# Tuning an antibody Fv against a bacterial DUF971 protein

The target was a bacterial DUF971 domain-containing protein, possibly just one domain of it. The site combined its N-terminal stretch, neighboring strands and loops, and part of a helix.

Target sequence: MKTPIKIERIEGAGVKIKWNSGEENLLGFETLRTHCPCATCREKRGDSSHSKPITGGTSLLKVIEHTKDEELKLNQIRLIGNYAIGLDWADGHSTGIYTFQYLNELTERA

Starting Fv: VH: DVQLQESGPGLVKPSQSLSLTCTVTGYSITRDSALNWIRQFPGNKLEWMGYINSAEYTLYNPSLKSRISITRDTSKNQFFLQLNSVTTEDTATYYCAINEGYISYWGQGTLVTVSA VL: DIVLTQSPTIMSVSPGEKVTLTCSASSSESNTAMYWYQQKPGSSPKVWIYSTSNLMSGVPARFSGSGSGTSYSLTISSMEAEDAASYFCLQTTLQLETFGGGTKLELK

Modelled complex:
Amino acid sequence: MKTPIKIERIEGAGVKIKWNSGEENLLGFETLRTHCPCATCREKRGDSSHSKPITGGTSLLKVIEHTKDEELKLNQIRLIGNYAIGLDWADGHSTGIYTFQYLNELTERA
Amino acid sequence: DVQLQESGPGLVKPSQSLSLTCTVTGYSITRDSALNWIRQFPGNKLEWMGYINSAEYTLYNPSLKSRISITRDTSKNQFFLQLNSVTTEDTATYYCAINEGYISYWGQGTLVTVSA
Amino acid sequence: DIVLTQSPTIMSVSPGEKVTLTCSASSSESNTAMYWYQQKPGSSPKVWIYSTSNLMSGVPARFSGSGSGTSYSLTISSMEAEDAASYFCLQTTLQLETFGGGTKLELK
Repeated sequence: MKTPIKIERIEGAGVKIKWNSGEENLLGFETLRTHCPCATCREKRGDSSHSKPITGGTSLLKVIEHTKDEELKLNQIRLIGNYAIGLDWADGHSTGIYTFQYLNELTERA
Repeated sequence: DVQLQESGPGLVKPSQSLSLTCTVTGYSITRDSALNWIRQFPGNKLEWMGYINSAEYTLYNPSLKSRISITRDTSKNQFFLQLNSVTTEDTATYYCAINEGYISYWGQGTLVTVSA
Repeated sequence: DIVLTQSPTIMSVSPGEKVTLTCSASSSESNTAMYWYQQKPGSSPKVWIYSTSNLMSGVPARFSGSGSGTSYSLTISSMEAEDAASYFCLQTTLQLETFGGGTKLELK
């Protein structure tokens, strides 16, 4: 069984997770932000990748509301029950609920 | 309209196993949430027993050690509690609950009495 | 082991009185959160306050929560008959949820 026993913010790097298995993983701020699981962020990813397919090219279309530094600066990690965390970003985004299962899936993608 | 309903025997003899079913309607248990069992003893003390998540990872209260097992059946939209080697100290009202974010859906509870 | 102590076990108050329910944790740890549950007779518990001070949707504004470290409280600014219930604090960690013993709040 893989559940976290310690979660901490590592300045300039990301969120470090020590699992009850003894493993430690670091999830970078960009990974966490671009894979935010909230409904708004999932909709934006779906809308960007599926509703407007861009053949043969890299899309640079972004909705930039704040600086990239603000979007990737993590102010706080909140515990939600004993099954998830919330992340509070410097641009005010705080609606993502990262379950421990989702965090584990993100580490496996890396 | 999310509803949870606990079912199972209301009377269990000491040393036997307690088995309960939580039947869920209006919510898919395949969603990424925590599917919990909680019990309330005579005298009203509450104890979180454990959960199972969408990947079938389980987390249990250490006080229950290896006596507890939580499983699910997604085809029936149900999840289950098994508590082994019960004693009269396991007499309680048992609740199933689903946590999604800060929202918590609870069943009505079912009394299980452990008595010879 | 974390122990949550709620005092008093029973509290009787008159309509309109200010109510303060307390919850003391035996220790303070990182990666924790505090919740309050309300339970009326014959019903299951409901999350009432999450993360120390945030009211769940539908909770009357007369309720508030506060605290830090090992000391937490739930306050009702003016007692109403519908507030009579049992109240439980809950501390969560990464691995565990621990309930306090509860305070039964009665209307005098």

Binder residues are labeled heavy or light and numbered sequentially along each chain, not by an antibody scheme. All structures and binding effects here were computed, not measured.

## Trial 1: light E97Q

Light E97, in CDR-L3, rested against target N82. Introduced into the starting design, E97Q produced a predicted gain in binding and was carried forward. The glutamine kept the contact and added a hydrogen bond to N82. A neutral amide, able to donate as well as accept hydrogen bonds, probably suited that asparagine better than a carboxylate did.

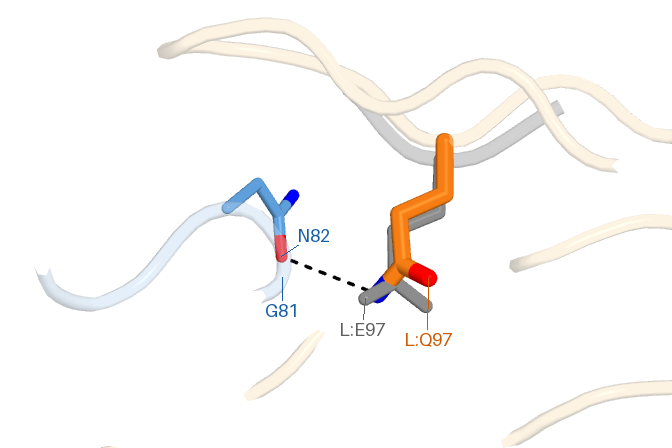
Light E97Q near target G81 and N82, with the old side chain gray, the new one orange and target residues blue. Throughout, dashed lines are the polar contacts of just the one model drawn; the description keeps to bonds found in a majority of the models.

## Trial 2: heavy G101L

Heavy G101, in CDR-H3, hydrogen-bonded through its backbone to target Y83. The predicted change for G101L was a large decrease in binding, so it was dropped. The variant could not be placed reliably on the target. Glycine may have allowed a close approach or a backbone shape that leucine could not.

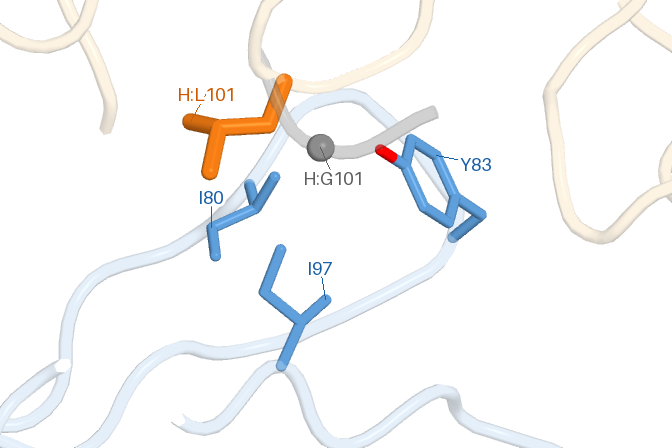
Heavy G101L with target I80, Y83 and I97.

## Trial 3: heavy N53D + light A33G

Heavy N53, in CDR-H2, only grazed target Q101, while light A33, in CDR-L1, sat against target L79. Predicted binding was reduced, and the pair was discarded. The aspartate still grazed Q101, but the glycine made only faint contact with L79. Losing a methyl group beside a leucine could explain this, although the new charge might also have contributed.

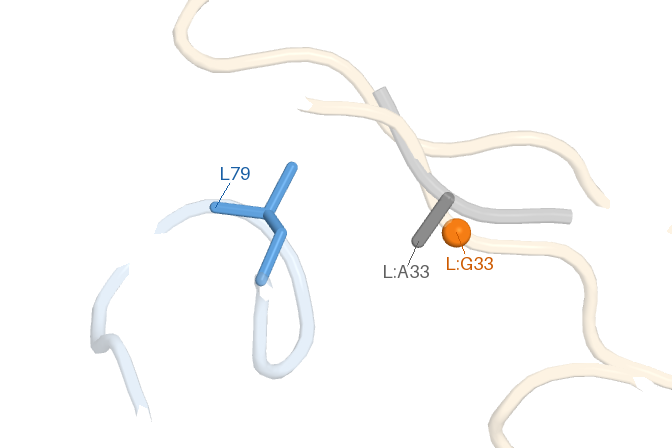
Light A33G beside target L79.

## Trial 4: light T32S + light Q95R

Light T32, in CDR-L1, brushed target L79. Light Q95, in CDR-L3, hydrogen-bonded to target T3 and the backbone of P4. Against the best design so far, the variant ranked far lower for predicted binding and was rejected.

The serine still brushed L79, but the arginine lost those hydrogen bonds and only skimmed target N82. Light T92 gained contact with N82, and heavy A55 left target Q101. Arginine's length and charge were plausible culprits, though this pair could not isolate them.

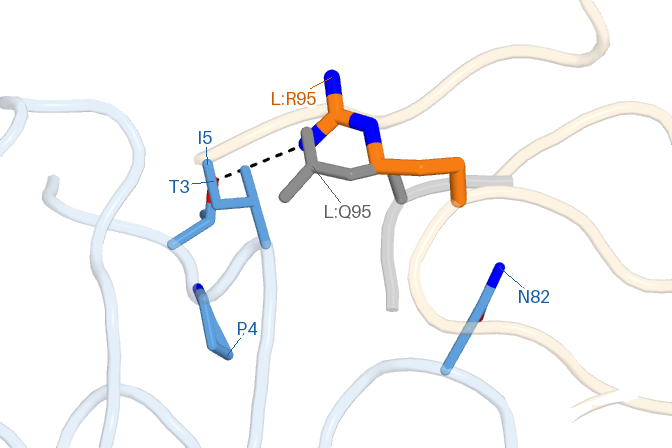
Light Q95R with target T3, P4, I5 and N82.

## Trial 5: light Q95K

This time light Q95, the partner of target T3 and P4, changed alone. Q95K made predicted binding much weaker and was not kept. Like arginine, lysine only skimmed target N82. Light N31 gained contacts with target L79, but light Y35 lost its hydrogen bond to target G81, and heavy A55 and Y102 lost their contacts with target Q101 and I80. A long, positive side chain here seemed to disturb the wider interface.

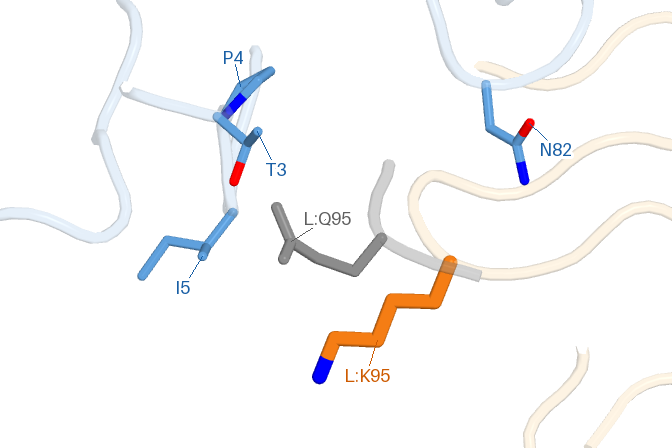
Light Q95K with target T3, P4, I5 and N82.

## Trial 6: heavy D32F

Heavy D32, in CDR-H1, touched and hydrogen-bonded to target T99. The predictions suggested that D32F rendered the Fv a far weaker binder, so aspartate stayed. No trustworthy bound arrangement emerged. A bulky ring without hydrogen-bonding groups was probably a poor replacement beside the threonine hydroxyl.

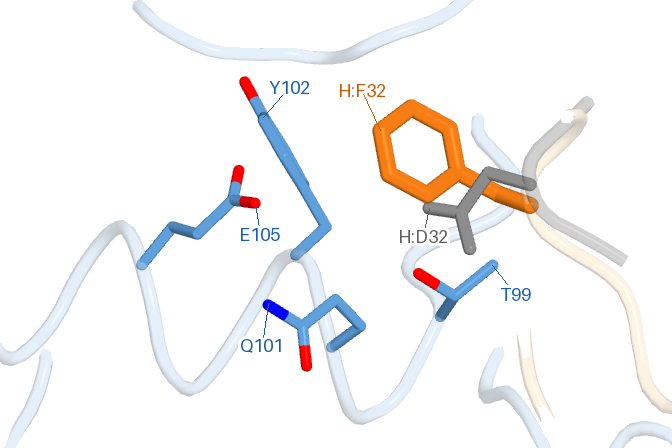
Heavy D32F laid onto the earlier design's pose, with target T99, Q101, Y102 and E105.

## Trial 7: heavy N99D

Heavy N99, in CDR-H3, lay against target Y83. Introduced into the best design so far, N99D produced a large predicted loss in binding and was set aside. The aspartate still lay against Y83, so the contacts did not explain the result. One possibility was the cost of burying a charge beside an aromatic ring.

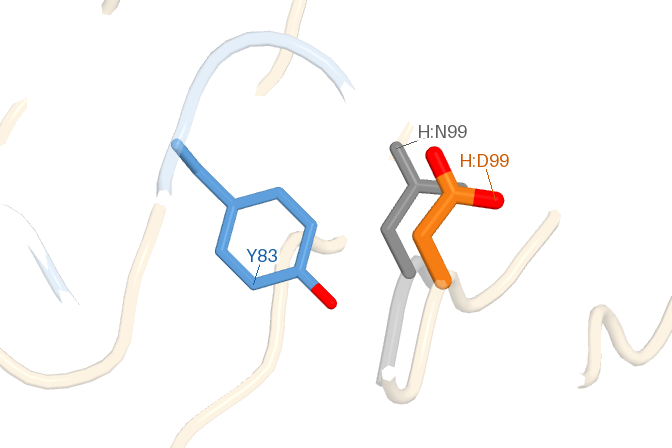
Heavy N99D beside target Y83.

## Trial 8: heavy Y51F + light T32S

Heavy Y51, in CDR-H2, pressed against target N82 and Y83 and hydrogen-bonded to the N82 backbone. Light T32 lightly touched target L79. The computed effect was a large decrease in binding, and neither substitution was kept.

Phenylalanine preserved the ring contacts but not the hydrogen bond, while serine still touched L79 lightly. Light N31 also lost contact with target I7, and light Q95 its bond to target P4. The missing tyrosine hydroxyl was a likely cause, but T32S could not be excluded.

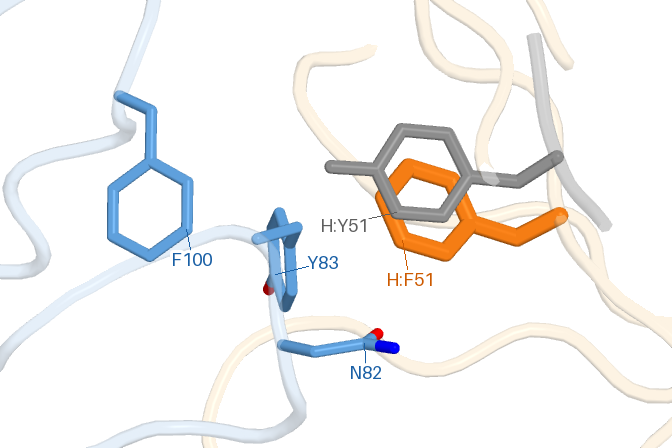
Heavy Y51F with target N82, Y83 and F100.

## Trial 9: light T32N

Light T32 had only its marginal contact with target L79. Predicted binding after T32N was about unchanged, so threonine remained. The asparagine grazed target Q76 instead. Light N31 lost its hold on target I7, while heavy Y57 reached target K2 and heavy Y102 reached target I97. These changes may have roughly canceled out.

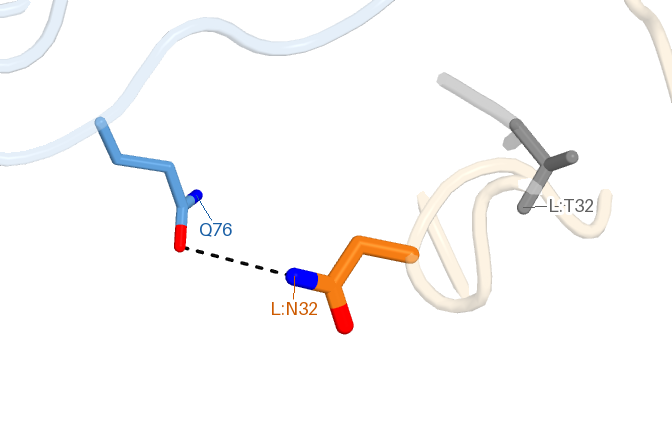
Light T32N near target Q76, with the old binder laid onto the new pose.

## Trial 10: heavy Y51S

Here heavy Y51, with its ring against target N82 and Y83 and its bond to the N82 backbone, was replaced alone. Benchmarked against the best design so far, Y51S ranked far lower for predicted binding and was dropped.

The serine hydrogen-bonded to N82 but no longer reached Y83, and the Fv shifted on the target. Heavy N53 and Y57 formed new bonds to N82, while heavy Y102 lost its bond to target R78. Apparently a hydroxyl was not enough without the ring's reach and surface.

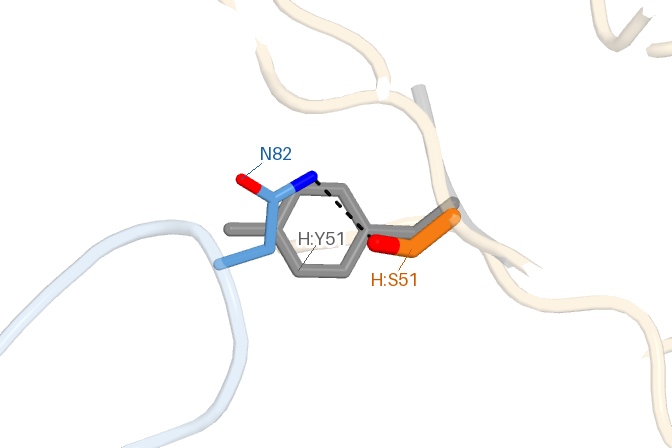
Heavy Y51S beside target N82, with the old binder laid onto the new pose.

## Trial 11: heavy Y102D

Heavy Y102, in CDR-H3, hydrogen-bonded to target R78 and leaned on target I80. Y102D made predicted binding stronger and joined light E97Q in the best design so far. The aspartate only brushed target I80 and G81, while light Y35 gained contact with G81. A negative charge near R78 may have helped, although these contacts alone did not establish that.

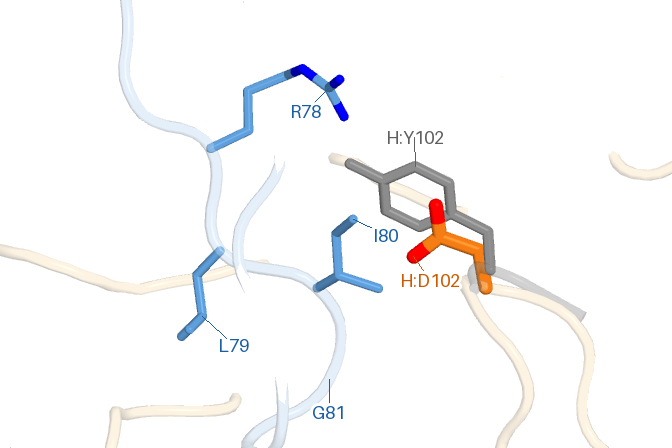
Heavy Y102D with target R78, L79, I80 and G81.

## Trial 12: heavy D32P

By this point heavy D32 only grazed target Y83 and T99. The predictions indicated that D32P left the Fv a weaker binder, and it was rejected. Proline grazed the same residues, and heavy Y57 gained contact with target K2, which offered no clear explanation. Proline may have constrained the loop or, like phenylalanine, lacked a useful polar group.

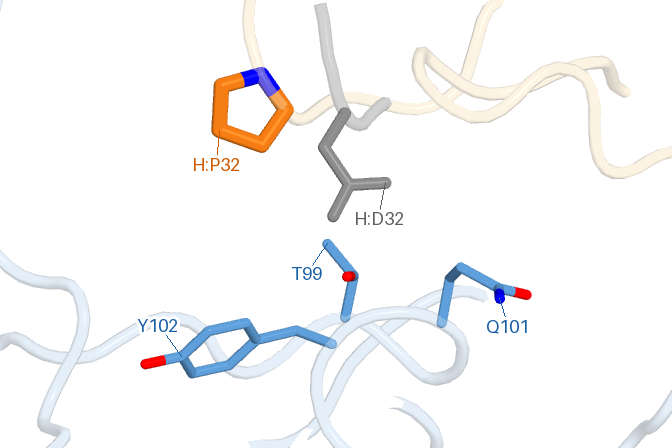
Heavy D32P with target T99, Q101 and Y102.

## Trial 13: heavy Y51L + heavy L59Y

Heavy Y51 still engaged target N82 and Y83, while heavy L59, also in CDR-H2, skimmed target T3 and N82. Together the substitutions produced a large predicted loss in binding and were discarded.

The new tyrosine settled against T3, but the leucine hardly reached N82. Heavy N99 lost contact with Y83, light Y35 its close fit against target G81, and light Q95 its bond to T3. Removing Y51 was the likelier cause, given the earlier trials, though L59Y was not tested alone.

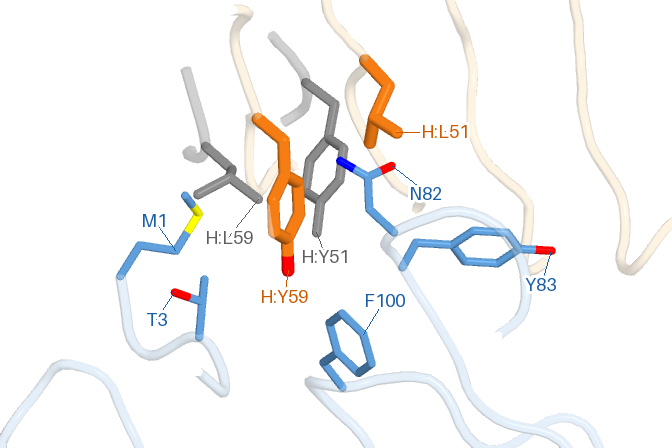
Heavy Y51L + heavy L59Y with target M1, T3, N82, Y83 and F100.

## Trial 14: light Y35R

Light Y35, in CDR-L1, lay against target G81 and hydrogen-bonded to its backbone. The predicted change for Y35R was a large decrease in binding, so tyrosine stayed. Arginine made only slight contact with G81. Light T92 gained contacts with target L79 and N82 but lost its own G81 bond, and heavy N99 and light Q95 lost their links to target Y83 and T3. A flat ring probably fitted the exposed glycine backbone better than a flexible, charged chain.

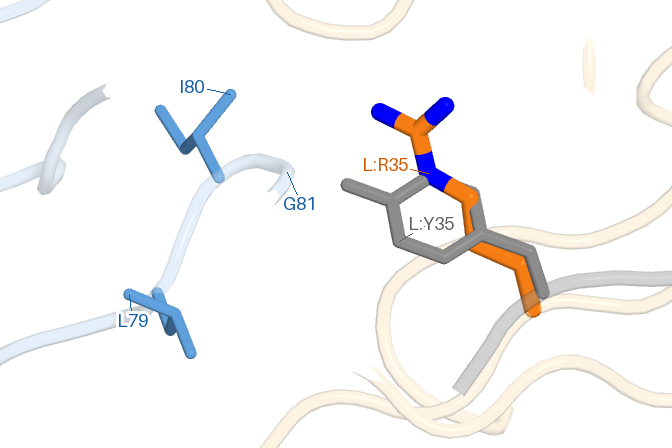
Light Y35R with target L79, I80 and G81.

## Trial 15: light M34L + light Q95S

Light M34, in CDR-L1, had no consistent target contact, while light Q95 hydrogen-bonded to target T3 and the P4 backbone. Predicted binding improved, and both substitutions were kept.

The leucine also stayed clear of the target, and the serine only skimmed target N82. Heavy N99 gained a backbone hydrogen bond to target Y83. The Q95 bonds therefore looked dispensable, suggesting that lysine and arginine had suffered from their bulk or charge. Neither substitution could be credited alone.

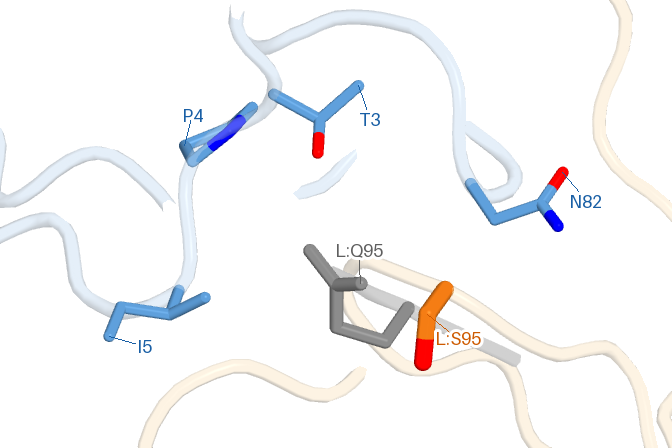
Light Q95S with target T3, P4, I5 and N82.

## What the predictions favor against this target

The best design overall carried heavy Y102D and light M34L + Q95S + E97Q. It ranked far above the start for predicted binding, with a confidently modeled interface that included a salt bridge from heavy D102 to target R78.

Final Fv: VH: DVQLQESGPGLVKPSQSLSLTCTVTGYSITRDSALNWIRQFPGNKLEWMGYINSAEYTLYNPSLKSRISITRDTSKNQFFLQLNSVTTEDTATYYCAINEGDISYWGQGTLVTVSA VL: DIVLTQSPTIMSVSPGEKVTLTCSASSSESNTALYWYQQKPGSSPKVWIYSTSNLMSGVPARFSGSGSGTSYSLTISSMEAEDAASYFCLQTTLSLQTFGGGTKLELK

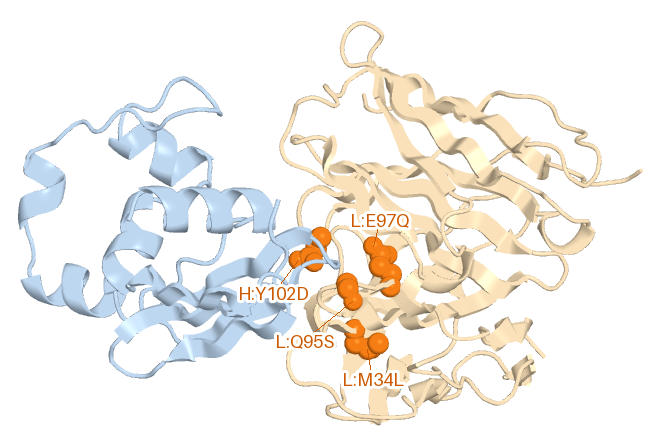
The final complex, with the target pale blue, the binder pale orange and side chains that differ from the start as orange spheres.

The predictions favored a close fit around target G81, N82 and Y83. That meant tyrosines at heavy 51 and light 35, combining ring contact with bonds to the target backbone, neutral amides at heavy 99 and light 97, and glycine at heavy 101. Light T92 also bonded to G81, and light L94 covered target P4 through I7 and F100, but neither was varied.

Toward the edges, they favored aspartate at heavy 102 facing target R78 and at heavy 32 facing target T99. Alanine at light 33 and serine at light 95 were supported only by paired trials. The things to avoid were bulk at heavy 101, phenylalanine or proline at heavy 32, an acid at heavy 99, loss of either tyrosine, and long, positive side chains at light 95.